The starting design is a 116-residue nanobody that sits against a largely helical surface of an anti-sigma factor from Gordonia, or possibly one domain of it.

Target sequence: MAERVSLVRHAIGDVLDDTAVPETSAVDLLLALDAMCSVIIQCSDESRPLTCQCTVGDTHARLRVTGHLVGDVELRRRGYAWRLLDSAVDGLTVASHDDGSVQLSGHKAHRSAD

Starting binder: QVQLVESGGGLVQPRGSLRLSCAASGFTINDYFVSWYRQAPGKEREMVSTILGDRGLKNYSDSVKGRFTISRDNAKNTVYLHMNSLKPEDTAVYYCNALHGGLIPWGQGTQVTVSS

The predicted pose of the binder on its target:
Amino acid sequence: MAERVSLVRHAIGDVLDDTAVPETSAVDLLLALDAMCSVIIQCSDESRPLTCQCTVGDTHARLRVTGHLVGDVELRRRGYAWRLLDSAVDGLTVASHDDGSVQLSGHKAHRSAD
Amino acid sequence: QVQLVESGGGLVQPRGSLRLSCAASGFTINDYFVSWYRQAPGKEREMVSTILGDRGLKNYSDSVKGRFTISRDNAKNTVYLHMNSLKPEDTAVYYCNALHGGLIPWGQGTQVTVSS
């Protein structure tokens, strides 16, 4: 649900605010989080949860969103949300499993505003 | 019912200005990424600018950076695109959309035509 994505975004945003992640990187990470959730939700069952993780390292931050796709549906790496993901993160991976679970992972290097 | 309605398009001379409006109903625009897109005849729809109001985040495509400004008015539940220094290349139908658990259905858009 879109309201749950907003709540998760606020929680991840608050975590990022407590770290050394530059504001410009935090902007892109939050945009990527919303896009990752959106592409999974469009293909998922409302009964299945989304799991979001943010890991902040010394040189970069990582996002991971895990969900479950409906039936035999596969994520297509096309369309506007995917273009948004490609522009927002330094790297993007997609992993699919036989149980229908899917994991989107992205990372962003720390950059100063200057 | 979640909806965005575009308005404010028109015919303008080169180097002129326009302000487009994206009015939302059924949700609070401040809590979501809201984006402007444009589609010229024979071309793919492309993102122009995006805003996440509750954190003050904005982004622009390279083609409009420095000329267009995105903003919001929470009291009117509306996002604006302020377009300055308009060029014939900016001629397109402009659409807004939001990441509300996925992109919402596209509206009719608003036509911007830069003549001459």

Numbering runs sequentially along each chain, not by an antibody scheme. All structures and effects on binding here are computed, so treat them as plausible guesses rather than measurements.

In the binder's CDR1 loop, F33 lies across target R9, L30, L31 and D34. In CDR2, D54 forms a salt bridge with target R9, and R55 pairs with target D14 and D17. CDR3 rests L99 against target D34 and L84, while framework residues Y37 and E44 reach target Y80 and R83, respectively. Each mutant is made from the incumbent, the best design so far, and compared with it.

## Mutant 1: H100N and G102L

In CDR3, H100 leans on target A2, and the G102 backbone hydrogen-bonds to target S38. The pair of substitutions is predicted to be advantageous, and both carry forward. N100 hydrogen-bonds to target R9 and the neighboring G101 backbone to target D34, while L102 only grazes S38 and the binder's E44 salt bridge disappears. The loop may be better seated, though neither substitution can be credited alone.

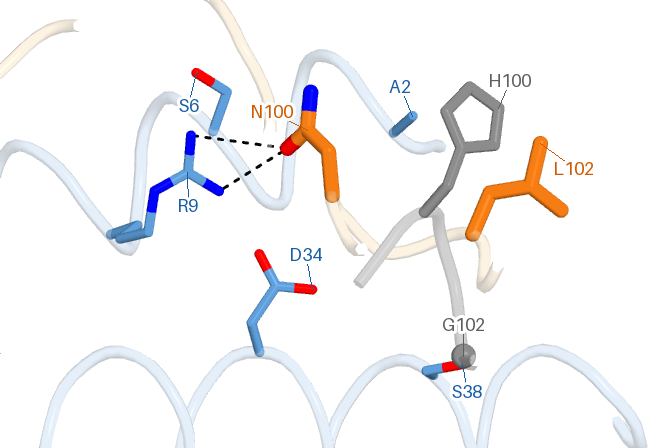
H100N and G102L near target A2, R9, D34 and S38, with the old binder laid onto the new pose: old side chains are gray, new ones orange and target residues blue. In every panel, a dashed line is a polar contact in that particular model; the text goes by what most predictions agree on, which may be fewer bonds.

## Mutant 2: L52Y and K58G

In CDR2, L52 rests on target R9, and K58 brushes target T24 and V27. This mutant is predicted to be damaging. Y52 adds a hydrogen bond to R9, but binder R55 trades target D14 for E23, and binder N59 leaves target V27. A bulkier side chain and a more flexible backbone may together shift the loop.

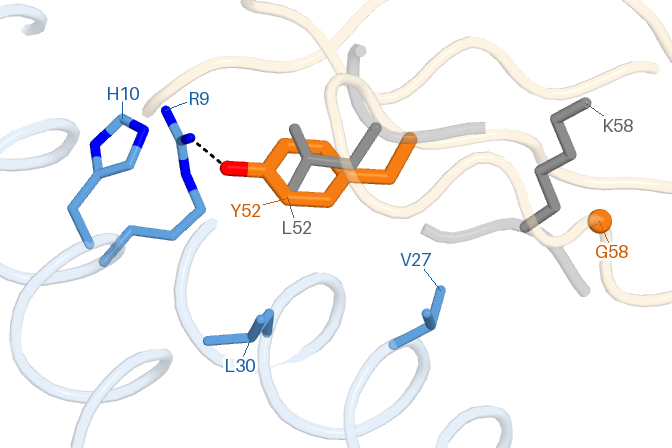
L52Y and K58G beside target R9, H10, V27 and L30.

## Mutant 3: L99H and N100V

Binder L99 touches target D34, A35 and L84, while N100 hydrogen-bonds to target R9. Replacing both is predicted to be severely damaging, and no reliable pose emerges. Histidine puts polar atoms into a partly hydrophobic site and valine's side chain cannot hydrogen-bond, so either could contribute.

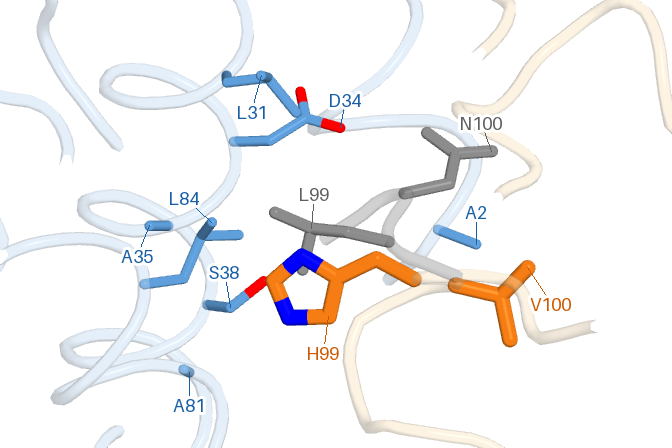
L99H and N100V with target A2, D34, A35 and L84.

## Mutant 4: L99F

Here L99 changes alone, at the same CDR3 contact with target D34, A35 and L84. The substitution is predicted to be advantageous and joins the incumbent. F99 keeps those partners and adds target Y80 and A81, suggesting that its broad ring spans the two helices better than leucine. Binder D31 gains a salt bridge to target R9, although the hydrogen bonds acquired in mutant 1 are lost.

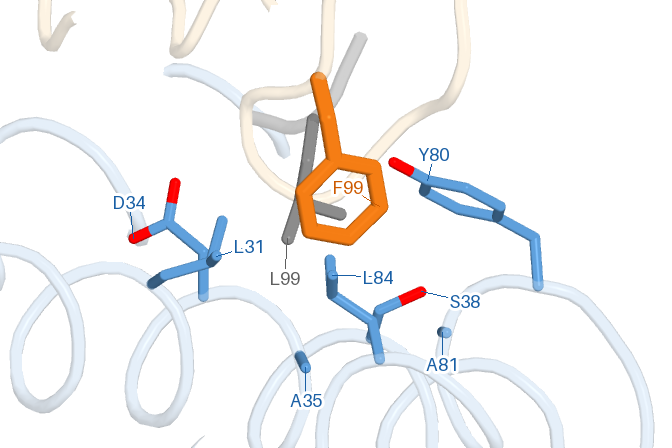
L99F among target D34, A35, Y80, A81 and L84.

## Mutant 5: F33L and G101E

The CDR1 ring of F33 covers target R9, V27, L30, L31 and D34, and the backbone of binder G101 now hydrogen-bonds to target S38. Together, the substitutions are predicted to be highly damaging. The binder cannot be placed with confidence. Leucine may cover too little surface, or glutamate may be repelled by target D34.

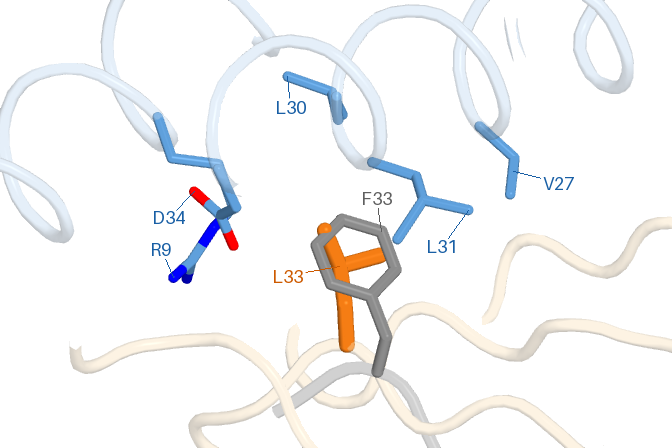
F33L against target R9, V27, L30, L31 and D34.

## Mutant 6: K58L and F99A

Binder K58 hydrogen-bonds through its backbone to target E23, and F99 spans the target helices bearing A35 and L84. The predicted effect is severely damaging, with the pose left uncertain. Leucine could still make a backbone bond, so losing the ring is the likelier cause.

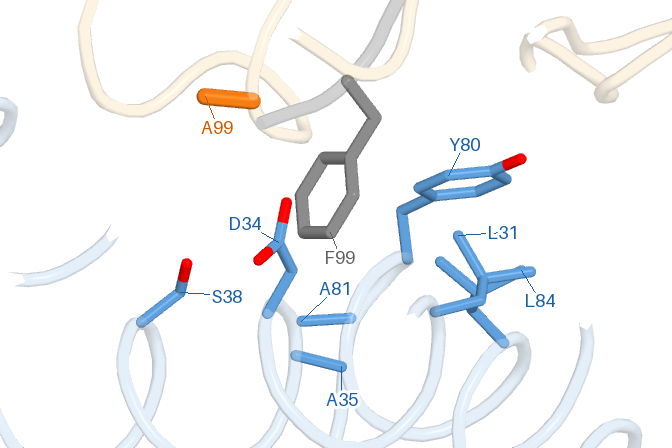
F99A with target D34, A35, Y80 and L84.

## Mutant 7: F99M

Methionine replaces the CDR3 ring that touches target D34, A35, Y80, A81 and L84. This single substitution is predicted to be strongly damaging. M99 contacts target D34, A35 and S38 but lets go of the helix bearing Y80. Hydrophobicity alone seems insufficient, as a flexible chain does not fill space like a flat ring.

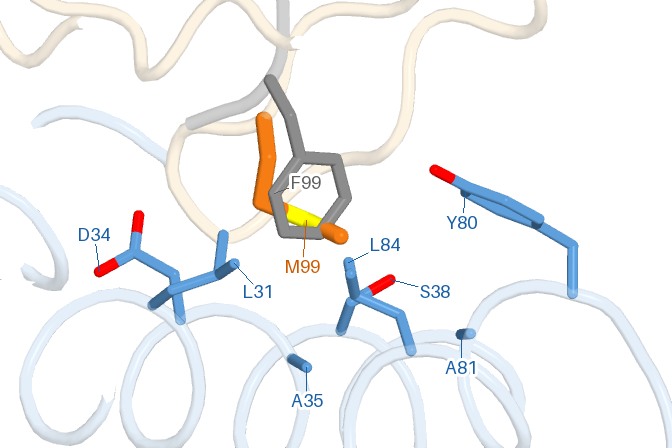
F99M among target D34, A35, S38, Y80 and L84.

## Mutant 8: R55S and F99P

In CDR2, R55 pairs with target D14 and D17 and hydrogen-bonds to the target backbone at H10 and G13. Binder F99 lies between its two helices. Changing both is predicted to be very damaging, and leaves no dependable pose. Serine gives up the charge, while proline removes the aromatic ring and may distort CDR3.

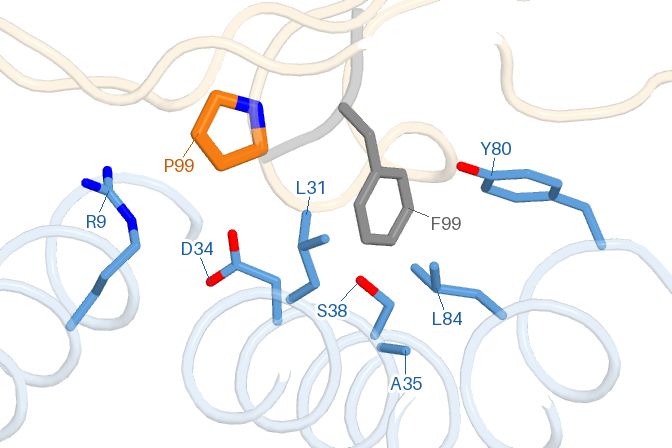
F99P near target D34, A35, Y80 and L84.

## Mutant 9: N100R

CDR3 residue N100 now makes only glancing contact with target A2, V5, R9 and D34. Arginine here is predicted to be damaging. Its positive charge lands close to that of target R9, and binder L52 loses contact with the same residue. Repulsion is a plausible explanation.

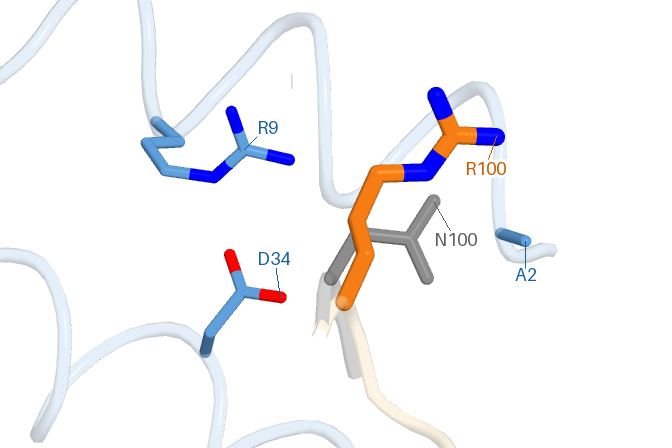
N100R beside target A2, R9 and D34.

## Mutant 10: F99V and G101N

These CDR3 substitutions replace the ring reaching target Y80 and L84 and the glycine bonded to target S38. The combination is predicted to be severely damaging. There is no trustworthy pose to inspect, but valine is probably too short to span the site. Asparagine's share is unclear.

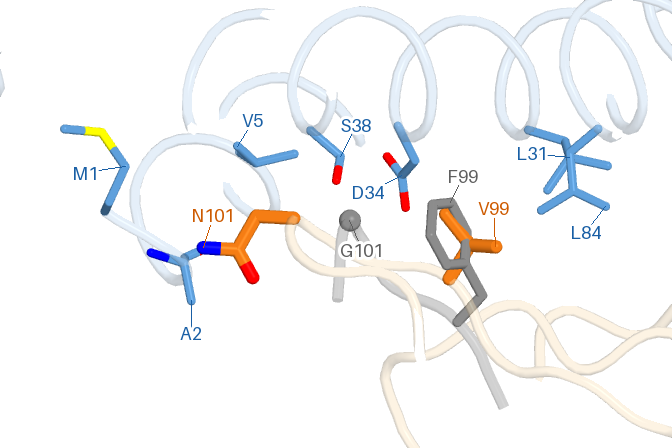
F99V and G101N with target A2, L31, D34, S38 and L84.

## Mutant 11: G53V and I104S

Neither G53 in CDR2 nor I104 in CDR3 touches the target consistently. The mutant is predicted to be advantageous and becomes the incumbent. V53 still has no lasting contact, but S104 settles against target Y80 as binder L103 leaves it. Binder Y37, L52 and F99 gain packing with target Y80, L30 and L31, respectively. Either substitution might help by adjusting how the loops sit.

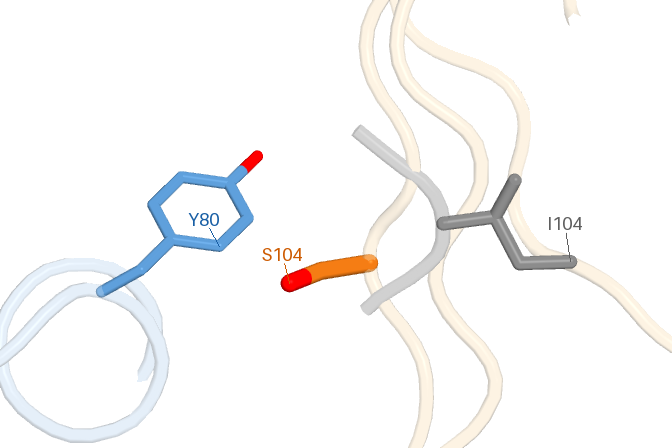
I104S next to target Y80.

## Mutant 12: N97F and F99I

At the base of CDR3, N97 touches and hydrogen-bonds to target Y80, while F99 now reaches from target L31 across to L84. This pair is predicted to be highly damaging. F97 lies against target Y80 and L84 without the hydrogen bond, and I99 only skims its site. A ring at a nearby position apparently cannot stand in for F99.

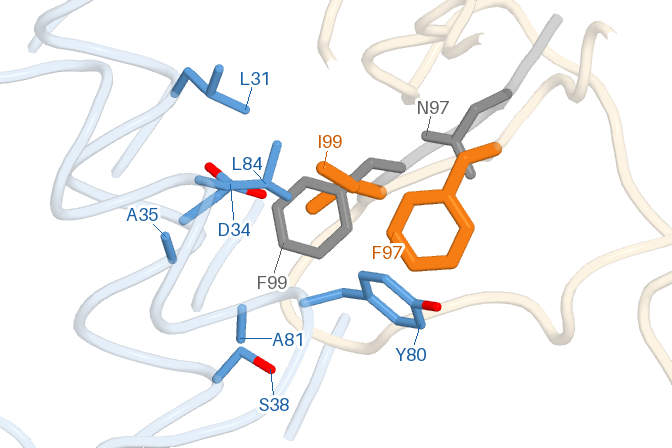
N97F and F99I near target L31, D34, Y80 and L84.

## Mutant 13: D54A and F99L

In CDR2, D54 hydrogen-bonds to target H10. Binder F99, lodged between the helices, returns to its original leucine. The result is predicted to be strongly damaging. A54 has no stable partner, L99 holds only target D34, and binder D31 loses its links to target S6 and R9. Lost polar contacts probably compound the poorer packing.

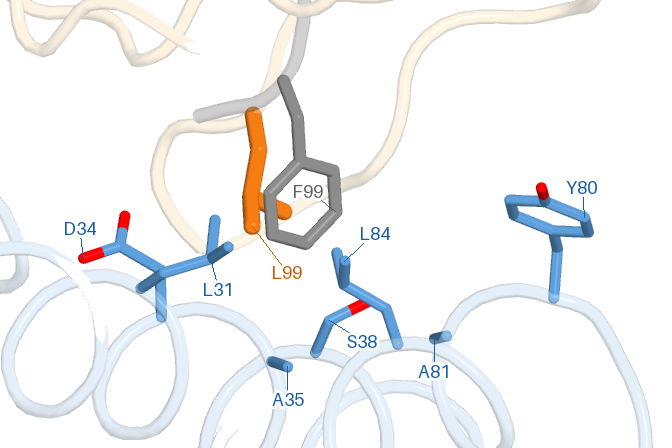
F99L among target L31, D34, A35, Y80 and L84.

## Mutant 14: L57I and N59T

Along CDR2, L57 touches target E23, A26 and V27, while N59 touches target T24 and V27 and hydrogen-bonds to target D28. These substitutions are predicted to be tolerated, with little change either way, so the incumbent stays. Both new side chains keep the same packing partners. T59 lacks the hydrogen bond, hinting that it is dispensable.

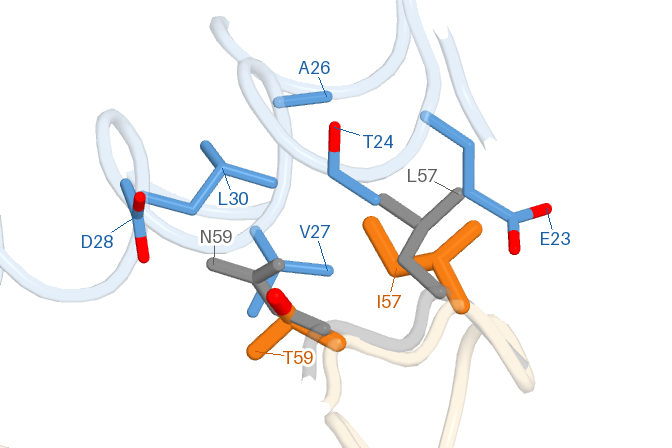
L57I and N59T along target E23, T24, A26, V27 and D28.

## Mutant 15: F33N and R55Y

Binder F33 covers the hydrophobic patch around target L30 and L31, and R55 pairs with target D14 and D17. Exchanging them is predicted to be severely damaging, and no convincing pose results. Asparagine is small and polar for that patch, and tyrosine cannot form salt bridges, so both may be poor matches.

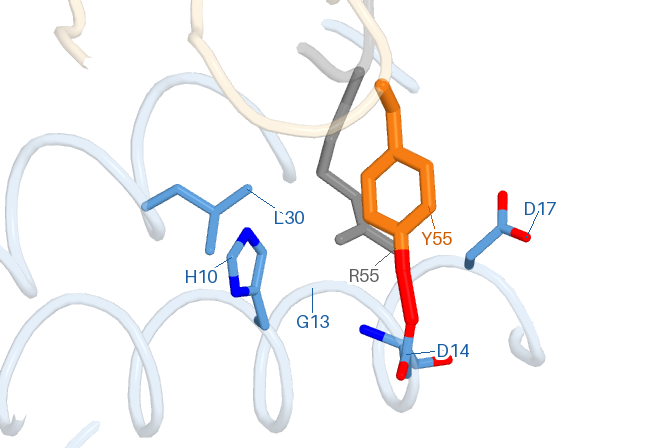
R55Y near target H10, G13, D14 and D17.

## Mutant 16: G101R

G101 in CDR3 contributes a backbone hydrogen bond to target S38. Arginine is predicted to be tolerated, about level with the incumbent, and is not kept. R101 lies along target A2, V5, S6, C37 and I41 and forms a salt bridge with target D34. It also approaches the positive target R9, which, along with lost packing at target V27, may cancel the gains.

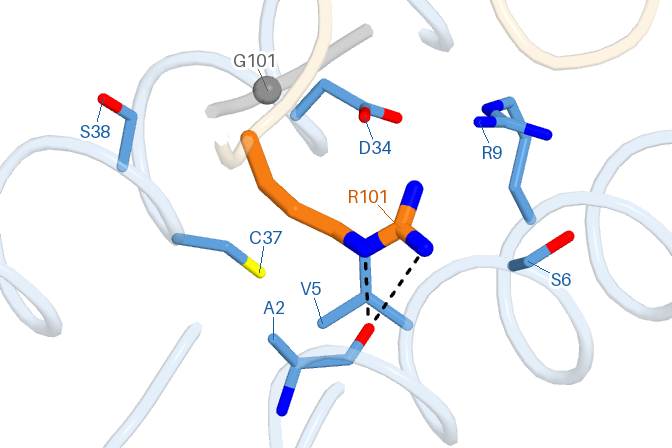
G101R among target A2, V5, S6, R9, D34 and C37.

## Mutant 17: F33Y and F99Y

Each binder ring gains a hydroxyl: F33 over target L30 and L31, and F99 between target A35 and L84. The mutant is predicted to be very damaging. Y33 keeps its packing and adds hydrogen bonds to target D34 and the nearby backbone, but Y99 loses target D34, A35 and A81. The hydroxyl may not fit at position 99, though burying one at 33 could also be costly.

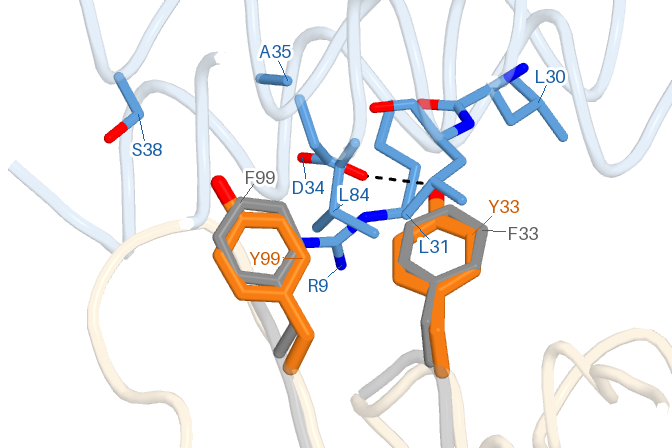
F33Y and F99Y with target R9, L30, L31, D34, A35 and L84.

## Mutant 18: F99N

A small amide replaces the CDR3 ring contacting target L31, D34, A35, Y80, A81 and L84. On its own, this is predicted to be severely damaging. N99 merely brushes Y80 and L84, and binder Y37 loses its hydrogen bond to target Y80. Asparagine seems both too short and too polar.

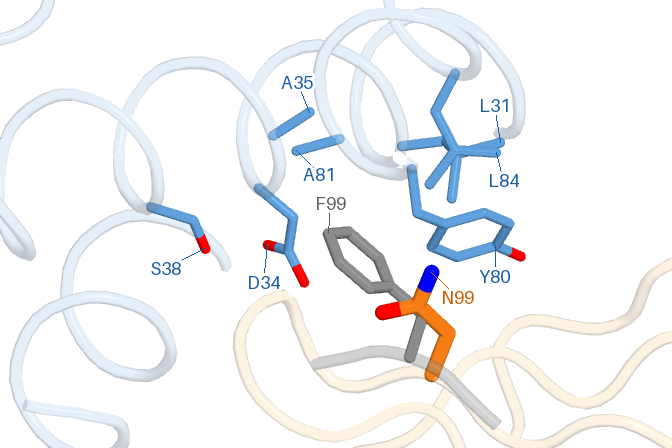
F99N among target L31, D34, A35, Y80 and L84.

## Mutant 19: L52G and L102M

L52 in CDR2 rests on target R9 and L30, and L102 in CDR3 on target M1, A2 and I41. Substituting both is predicted to be highly damaging, and the binder's placement becomes uncertain. Glycine may leave a gap and loosen CDR2, although methionine's role cannot be separated out.

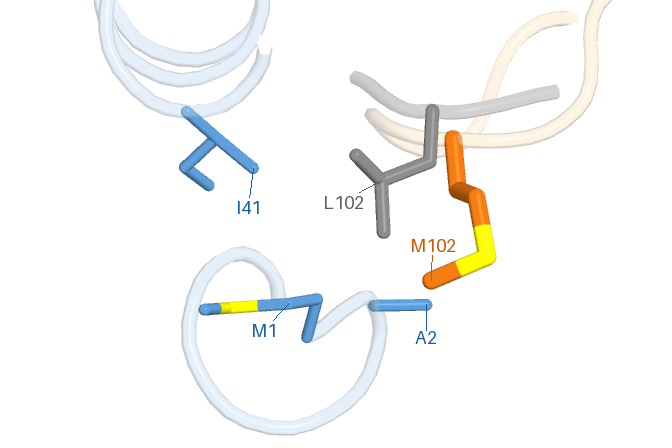
L102M beside target M1, A2 and I41, with the mutant laid onto the earlier design's pose.

## What this target wants

The best design is mutant 11, which carries G53V, L99F, H100N, G102L and I104S and is predicted to be a large improvement on the start.

Final binder: QVQLVESGGGLVQPRGSLRLSCAASGFTINDYFVSWYRQAPGKEREMVSTILVDRGLKNYSDSVKGRFTISRDNAKNTVYLHMNSLKPEDTAVYYCNAFNGLLSPWGQGTQVTVSS

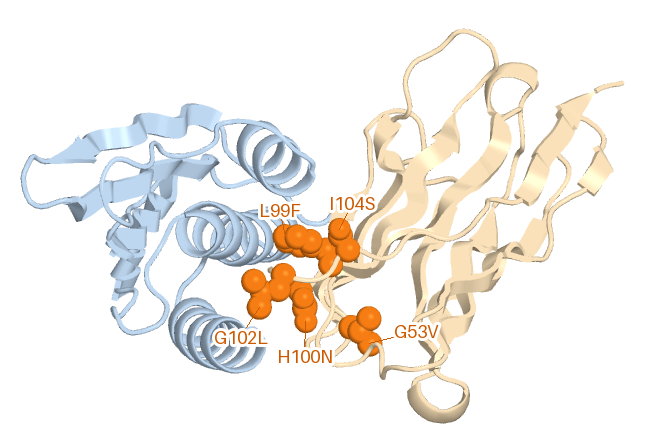
The whole final complex, with the target pale blue, the binder pale orange and the side chains that differ from the start as orange spheres.

Above all, the predictions favor phenylalanine at binder position 99, bridging target L31, D34 and A35 on one helix and Y80, A81 and L84 on another. Leucine, methionine and asparagine each do worse in isolation, and every double mutant that removes F99 does far worse, even with tyrosine in its place.

They also favor keeping the binder's aromatic F33 and hydrophobic L52 around target R9 and L30, positive R55 opposite target D14 and D17, and hydrogen-bonding D54 and N97 at target H10 and Y80. That evidence is less direct, since these positions change only in double mutants. The same caution applies to the favorable pairs, N100 with L102 and V53 with S104.

There appears to be room for similar-sized side chains at binder positions 57 and 59, and for arginine at 101, where target D34 can offset its charge. The predictions argue against arginine at 100 beside target R9, against shrinking or adding polarity to the central hydrophobic side chains, and against assuming that extra contacts alone make a better design.